# Substitutions in an antibody Fv against Kushneria YfhG

The target, YfhG lipoprotein from Kushneria: MRYRFLPWLCAALLLLGGCQANQTQQTTGIQCYTHGIPTLVDNGCMLPTWVAFGLKSQTADDGWRDQVLQYMDGDTLREKLVRATALAWGDAEHWEEASRLFENNIDQAPVGIRPLLEQWQGGLAQRRHMQDSSQRQGEDTAELKAHIKRLRQENDRLSAKLDALTAIEESMNQRRSSP

The starting Fv: VH: EVQLVESGGGLIQPGGSLRLSCAASGLTISSVAMSWVRQAPGKGLEWVSVIWISGRTSYADSVKGRFTISRDNSKNTLYLQMNSLRAEDTAVYYCARVSNGNKSWGQGTLVTVSS VL: DIQMTQSPSSLSASVGDRVTITCQASQDGLNLLNWYQQKPGKAPKLLIYDITKLQTGVPSRFSGSGSGTDFTFTISSLQPEDIATYYCQQPDLWNSTFGQGTRLEIK

In silico complex, binder last:
Amino acid sequence: MRYRFLPWLCAALLLLGGCQANQTQQTTGIQCYTHGIPTLVDNGCMLPTWVAFGLKSQTADDGWRDQVLQYMDGDTLREKLVRATALAWGDAEHWEEASRLFENNIDQAPVGIRPLLEQWQGGLAQRRHMQDSSQRQGEDTAELKAHIKRLRQENDRLSAKLDALTAIEESMNQRRSSP
Amino acid sequence: EVQLVESGGGLIQPGGSLRLSCAASGLTISSVAMSWVRQAPGKGLEWVSVIWISGRTSYADSVKGRFTISRDNSKNTLYLQMNSLRAEDTAVYYCARVSNGNKSWGQGTLVTVSS
Amino acid sequence: DIQMTQSPSSLSASVGDRVTITCQASQDGLNLLNWYQQKPGKAPKLLIYDITKLQTGVPSRFSGSGSGTDFTFTISSLQPEDIATYYCQQPDLWNSTFGQGTRLEIK
Repeated sequence: MRYRFLPWLCAALLLLGGCQANQTQQTTGIQCYTHGIPTLVDNGCMLPTWVAFGLKSQTADDGWRDQVLQYMDGDTLREKLVRATALAWGDAEHWEEASRLFENNIDQAPVGIRPLLEQWQGGLAQRRHMQDSSQRQGEDTAELKAHIKRLRQENDRLSAKLDALTAIEESMNQRRSSP
Repeated sequence: EVQLVESGGGLIQPGGSLRLSCAASGLTISSVAMSWVRQAPGKGLEWVSVIWISGRTSYADSVKGRFTISRDNSKNTLYLQMNSLRAEDTAVYYCARVSNGNKSWGQGTLVTVSS
Repeated sequence: DIQMTQSPSSLSASVGDRVTITCQASQDGLNLLNWYQQKPGKAPKLLIYDITKLQTGVPSRFSGSGSGTDFTFTISSLQPEDIATYYCQQPDLWNSTFGQGTRLEIK
């Protein structure tokens, strides 16, 4: 009953994107222009053109990225979402800006591409988290080394039976910051 | 207000050289891409060259190897060095800011290449 | 390189007429297209950018449409001050190309 109703409903509303199965069937034979910078014109070609742009953004060089960012330098919704996408697969120094652009603008995007943009936002958030974890691990190691040096100096005078390295290791838990 | 003022045009013999200048105000030239566009007398617009924010440059095939675009950020000035000039380079040369559409244009400077 | 072919090369129309100019690219670019108006002795003026968007201060009788390689510029009701040459421009990754222009005159 439940899963047999879902196939019937999914024939019209395959995913949360709704009617994607029907849109795919009814767009058979439509030739979409998928080169260049996508638009927010809500038609059967919007999703394919944004997908193609995301794929290009992942593999493109800095020259292509420079051009896109400089042509899309305005304040329209399209321009902000295009910049977010181009920056999301650029250098990590730009990932914070890309995240801000997604965060501030995805809610206004046409529903047909909003799940796609949310996926890209999520992937970017994961890449930023991995970068932050690696950086934090390096900083924790440096702090731990400085702490060890201080404890050794103190322990020379006190013949310490210090389990400070174990306690530091437990409190900092290098294994958890290293998936 | 953005203002772009071209200078350095004039009459030159074939094979000669000229350097065009484009002084910008109301616009930081290092923060945008800049281009040169030319228009031969009675003819249409022809893109010549661009310098991107990164400093990377591109040229039309008709001028590649002869023309060099550059900028001096301390003077807020764009340049076009034109070498080995030919009669077909005779045109009004405009500088323009590159964006989604060229919103700011200079008034142009005339270059005439003739014997 | 992308070549832009504008049609017609010249056009004569009466005040109040609907005027249409087409622009065709030889290959795909960034899917950006701009339209400029140029009056004699003046620098070009941007009218339409991003295929369909009117630049600030441009009257609503001007419009643009199209995608990919085929683009259209329309004046819905021609006015005397619209006498000019009109150019399309398609930027691409490494250069930007203009159509050859359409000279518009009033009958």

The site combines helical target residues, including G63, D66, Q67, Q70, Y71 and R78, with loop residues Y33, H35, I37 and M72. At the start, heavy W52 and V98 and light L30, L32 and P91 gather around target Y71, while CDR-L1 lies along the target loop from Y33 to I37.

Binder residues are marked heavy or light and numbered sequentially along each chain. All structures and outcomes here are computed predictions, and none has been measured.

## 1. Light D50T

Q: What does light D50T do in CDR-L2?

A: It underperforms in silico, so the starting design remains the reference, meaning the best design so far. Light D50 forms a salt bridge with target R78, and with threonine the complex cannot be placed reliably. Losing the charge that complements the arginine is a plausible cause.

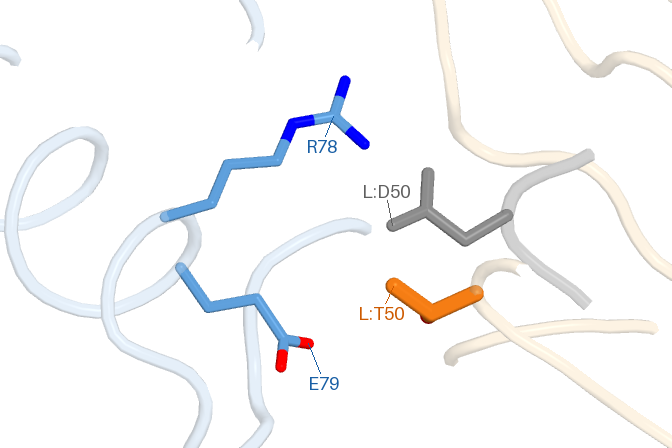
Light D50T is shown with the old side chain in gray, the new one in orange, and target R78 and E79 in blue. In every panel, a dashed line is a polar contact in that particular model; only those that persist from model to model count as bonds in the text.

## 2. Heavy R97Q

Q: How does heavy R97Q, in CDR-H3, compare?

A: It scores about level, and the reference stays. The arginine's salt bridge to target D73 disappears, and glutamine finds no lasting partner. Heavy R56 also loses its hydrogen bond to the target G63 backbone, and light L30 its packing against target I37. This salt bridge appears dispensable.

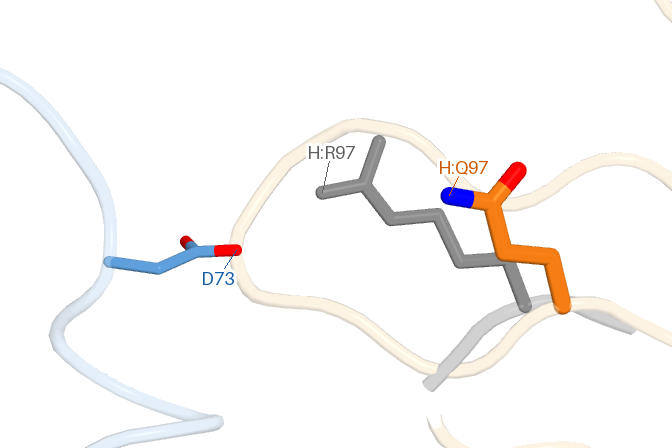
Heavy R97Q is shown with target D73.

## 3. Heavy S99G + light D28T

Q: What follows from heavy S99G + light D28T, in CDR-H3 and CDR-L1?

A: The score hardly moves, and neither substitution is kept. Heavy S99 only grazes target Q70, Y71 and D73, and glycine grazes just Y71. Light T28 still rests against target Y33 but gives up the aspartate's contact with H35. The hydrogen bond from heavy R56 to target G63 goes too, apparently at little cost.

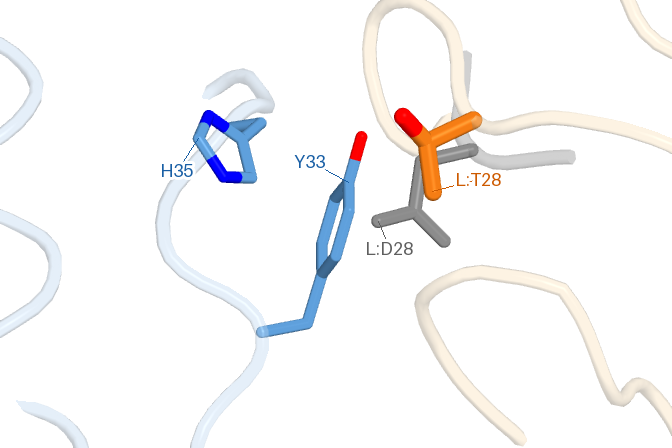
Light D28T is shown with target Y33 and H35.

## 4. Heavy W52S + S54D

Q: How does heavy W52S + S54D fare in CDR-H2?

A: This candidate outperforms the reference in silico and replaces it. Heavy W52 lies against target Q67 and Y71, whereas serine makes no stable contact. Heavy S54 skims target D66, and aspartate puts a like charge beside it.

Neither change looks helpful locally. Elsewhere, however, light L30 gains packing against target Q67, and light W94 takes over from heavy R56 in touching target G63 and hydrogen bonding to its backbone. Removing the bulky tryptophan may let the light chain settle closer, but neither substitution is tested alone.

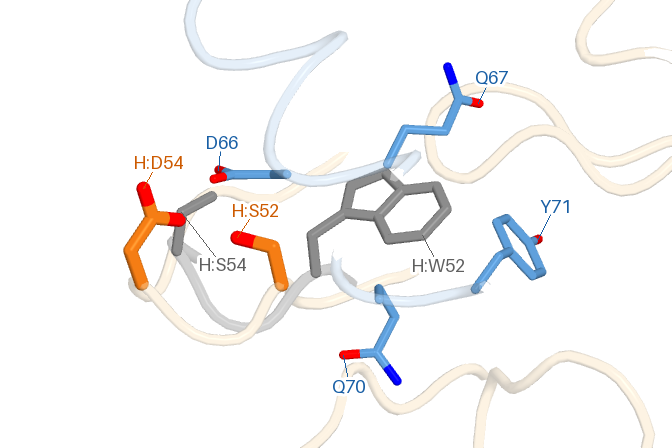
Heavy W52S + S54D is shown with target D66, Q67, Q70 and Y71.

## 5. Light D92S

Q: What is the effect of light D92S in CDR-L3?

A: The result is roughly a tie, so aspartate stays. Both residues make a backbone hydrogen bond to target Y71. Serine adds a hydrogen bond to target Q67, while light L30 loses its packing against target Y71. These changes may offset each other, and the charge seems unnecessary.

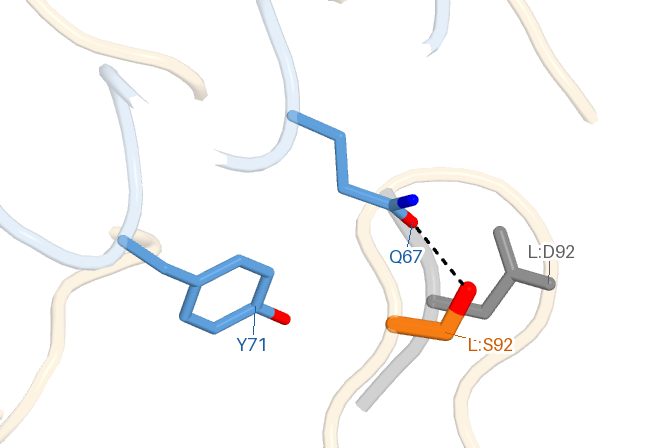
Light D92S is shown with target Q67 and Y71.

## 6. Light L32F

Q: What happens with light L32F in CDR-L1?

A: It is far inferior by the score and is dropped. Phenylalanine, like leucine, lies against target Y71, but the binder shifts. Heavy R56 trades its salt bridge with target D66 for one with D61, and light D28 loses its packing against target Y33. Heavy V32 reaches target Q70, and heavy D54 moves from target D66 to G63. The larger, rigid ring probably cannot fit without displacing the interface.

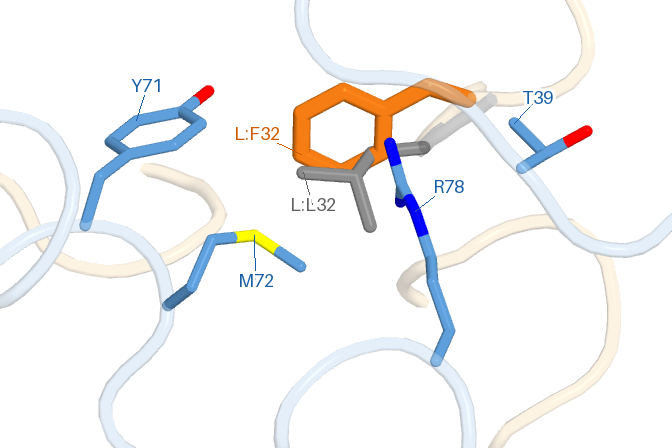
Light L32F is shown with target T39, Y71, M72 and R78, with the old binder laid onto the new pose.

## 7. Heavy S99D + light D50P

Q: How does heavy S99D + light D50P, in CDR-H3 and CDR-L2, perform?

A: It underperforms by a wide margin in silico, and the reference holds. No dependable pose emerges, so the new contacts are unknown. Proline cannot reproduce the salt bridge from light D50 to target R78 and may distort the loop. Heavy S99 lies near target D73, which could repel an aspartate. Either substitution, or both, could be responsible.

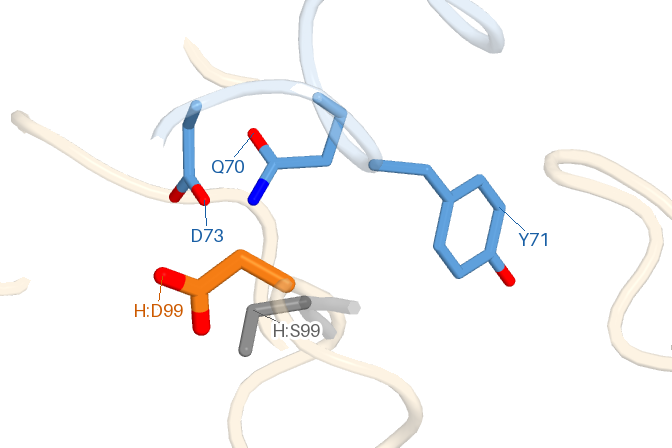
Heavy S99D is laid onto the earlier design's pose, with target Q70, Y71 and D73.

## 8. Light L30T + D50N

Q: What comes of light L30T + D50N, in CDR-L1 and CDR-L2?

A: The pair is inferior by the score and is discarded. Light L30 makes a backbone-to-backbone hydrogen bond with target I37 and nestles against I37, Q67 and Y71. In the candidate's different pose, threonine merely brushes target Y33. Light N50 reaches target R78 with a hydrogen bond in place of the salt bridge. Lost hydrophobic packing and lost charge may both contribute.

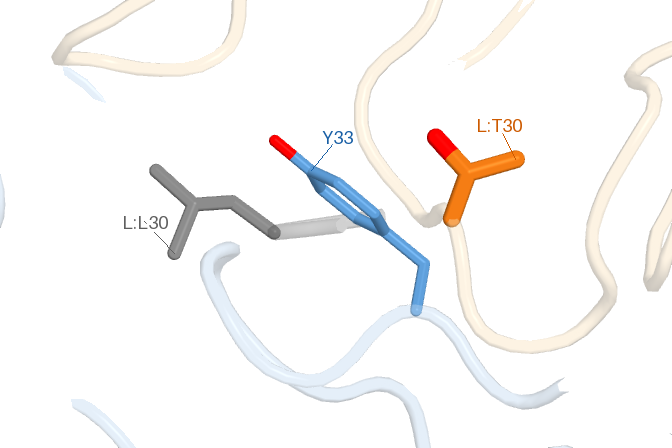
Light L30T is shown with target Y33, with the old binder laid onto the new pose.

## 9. Heavy I53K

Q: Where does heavy I53K, in CDR-H2, leave the design?

A: Superior by the score, it becomes the reference. Isoleucine sits against target Q70, which lysine only grazes. A flexible, charged side chain may suit this polar, partly acidic surface better than a hydrophobic one, but the contacts do not explain the gain.

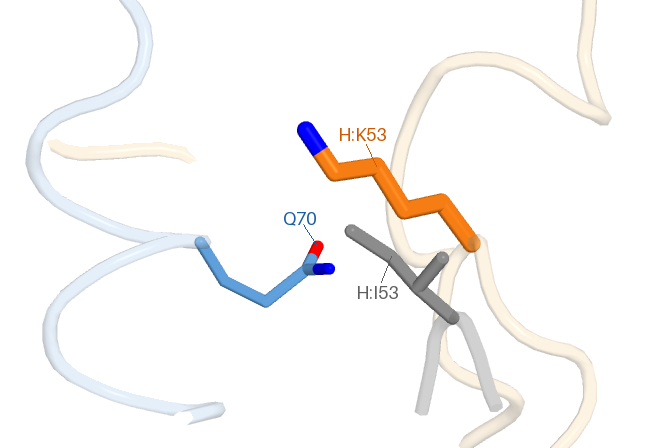
Heavy I53K is shown with target Q70.

## 10. Heavy N100H + light L93H

Q: What does heavy N100H + light L93H do in CDR-H3 and CDR-L3?

A: In silico it underperforms, and neither histidine is kept. Heavy H100 retains the asparagine's packing against target Y71, adds a backbone hydrogen bond to it, touches target M72 and E79, and hydrogen bonds to E79. Light H93, however, only skims target Q67, losing the leucine's backbone hydrogen bonds to Q67 and Y71 and its packing against Q67 and Q70.

Heavy V98 and light L30 also lose their packing against target Y71. These central losses seem to outweigh the gains, which include a restored salt bridge from heavy R97 to target D73.

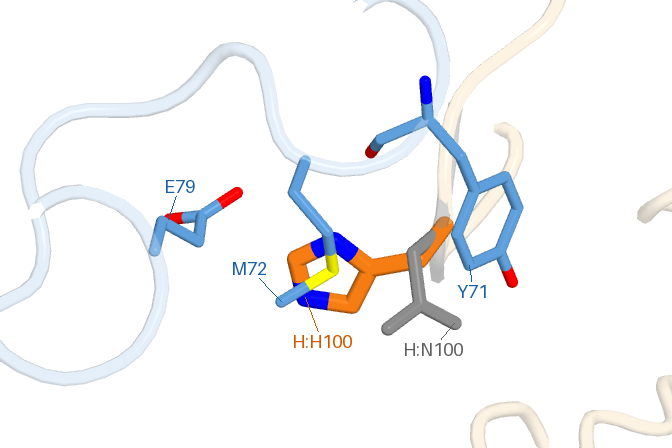
Heavy N100H is shown with target Y71, M72 and E79, with the old binder laid onto the new pose.

## 11. Heavy K103E

Q: How does heavy K103E, a charge reversal in CDR-H3, fare?

A: It outperforms the reference in silico and is carried forward. Neither residue touches the target consistently, so direct contacts offer no explanation. Longer-range electrostatics or an effect on loop shape is possible.

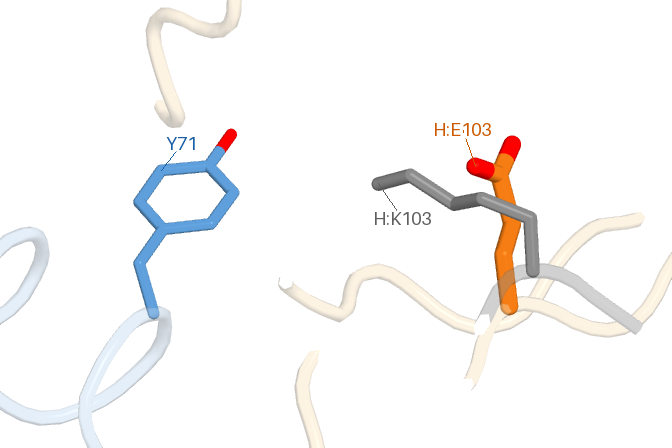
Heavy K103E is shown with target Y71.

## 12. Light L30W

Q: What is the effect of light L30W in CDR-L1?

A: By the score it is far inferior, so leucine stays. Tryptophan keeps neither the backbone hydrogen bond with target I37 nor the packing against I37, Q67 and Y71. The binder shifts, with light N31 now bonding to the target I37 backbone and heavy N100 leaving target M72. The indole is probably too large for the space between the target's loop and helix.

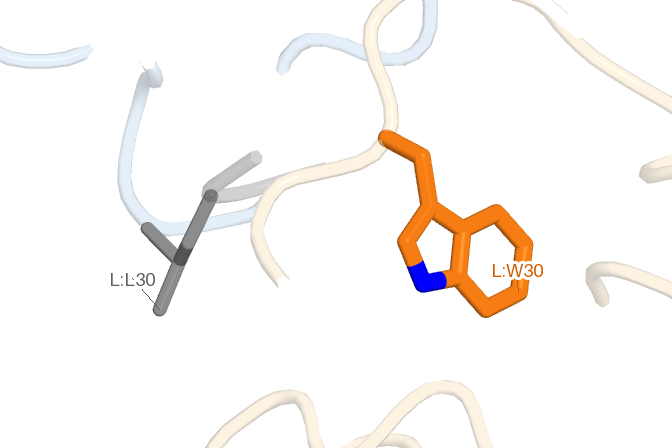
Light L30W is shown with the old binder laid onto the new pose and no target residue near enough to draw.

## 13. Light D28E + L93N

Q: How does light D28E + L93N, in CDR-L1 and CDR-L3, compare?

A: It underperforms heavily in silico and is set aside. Light E28 keeps the packing against target Y33 and the hydrogen bond to H35, but loses the aspartate's hydrogen bond to Y33. Light N93 scarcely reaches target Q67, giving up the leucine's backbone hydrogen bond there and its packing against Q67 and Q70.

Despite new contacts elsewhere, heavy A33 and V98 lose their backbone hydrogen bonds to target Q70. As in candidate 10, a polar replacement for light L93 is a suspect, though neither candidate isolates it.

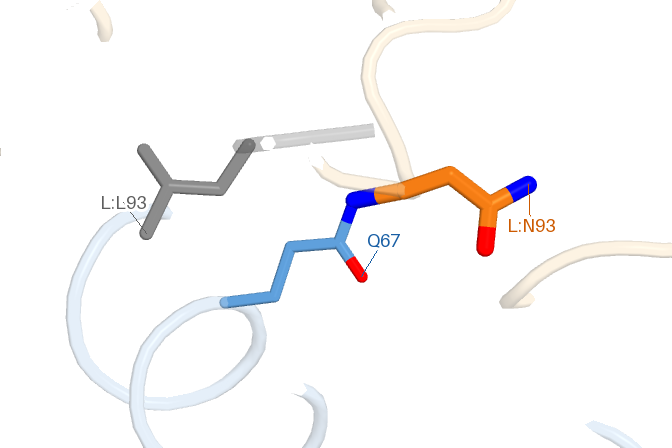
Light L93N is shown with target Q67, with the old binder laid onto the new pose.

## 14. Heavy D54L

Q: What happens with heavy D54L in CDR-H2?

A: The score is essentially unchanged, and the reference stands. Leucine removes the like charge beside target D66 but makes only glancing contact with it. Any repulsion there seems mild, perhaps because water screens it.

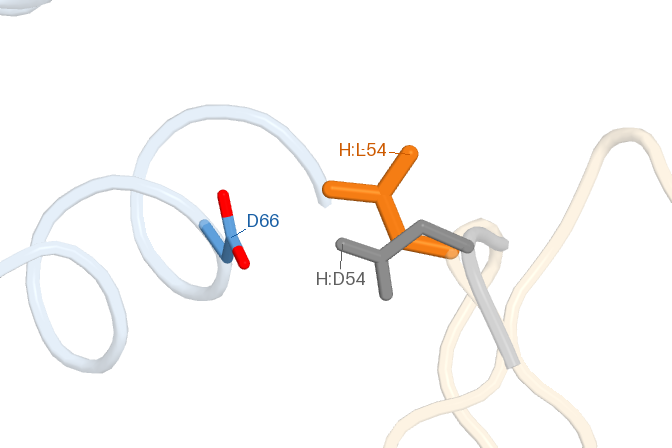
Heavy D54L is shown with target D66.

## 15. Light D92W

Q: What follows from light D92W in CDR-L3?

A: This candidate is far inferior by the score and is not kept. Tryptophan lies against target Q67 and hydrogen bonds to it, but the backbone hydrogen bond to target Y71 disappears. Light L93 also loses its backbone bond to target Q67, and light W94 its packing against target G63. Since serine is tolerated here, bulk is a likelier cause than lost charge.

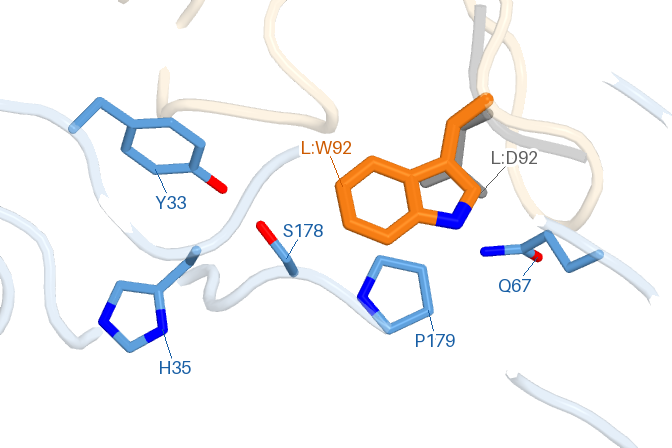
Light D92W is shown with target Y33, H35, Q67, S178 and P179, with the old binder laid onto the new pose.

## What this target wants

The best design carries heavy W52S + I53K + S54D + K103E. It is far superior to the start by the score, and its interface is predicted with confidence.

Its sequence: VH: EVQLVESGGGLIQPGGSLRLSCAASGLTISSVAMSWVRQAPGKGLEWVSVISKDGRTSYADSVKGRFTISRDNSKNTLYLQMNSLRAEDTAVYYCARVSNGNESWGQGTLVTVSS VL: DIQMTQSPSSLSASVGDRVTITCQASQDGLNLLNWYQQKPGKAPKLLIYDITKLQTGVPSRFSGSGSGTDFTFTISSLQPEDIATYYCQQPDLWNSTFGQGTRLEIK

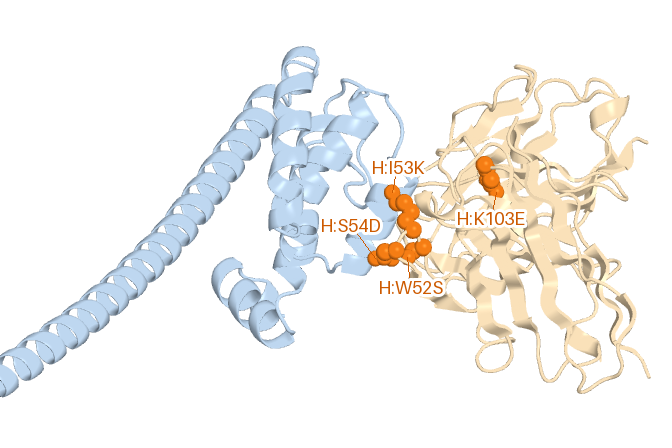
The whole final complex is shown with the target in pale blue, the binder in pale orange, and side chains that differ from the start as orange spheres.

The predictions favor a close fit around target Q67, Q70 and Y71. Light L30, L32 and P91 and heavy V98 and N100 surround the tyrosine, while light L93 lies against the glutamines. Leucine is preferred at light 30 and 32, and probably at 93, with a small residue such as aspartate or serine at light 92. Backbone hydrogen bonds support this arrangement, joining light L30 to target I37, light D92 to target Y71, light L93 to target Q67, and heavy A33 and V98 to target Q70.

Around this core, the predictions favor an acidic light 50 facing target R78. The final model also pairs heavy R56 with target D66, light W94 with target G63, and light D28 with target Y33 and H35. Lysine at heavy 53 and glutamate at heavy 103 are favored without clear contact explanations, as is serine at heavy 52 together with aspartate at 54. Heavy 54 and 97 tolerate the replacements tried.

For predicted binding, the changes to avoid are large aromatics at light 30, 32 or 92, loss of the charge at light 50, and probably polar residues at light 93. New contacts do not appear to compensate when the core is disturbed.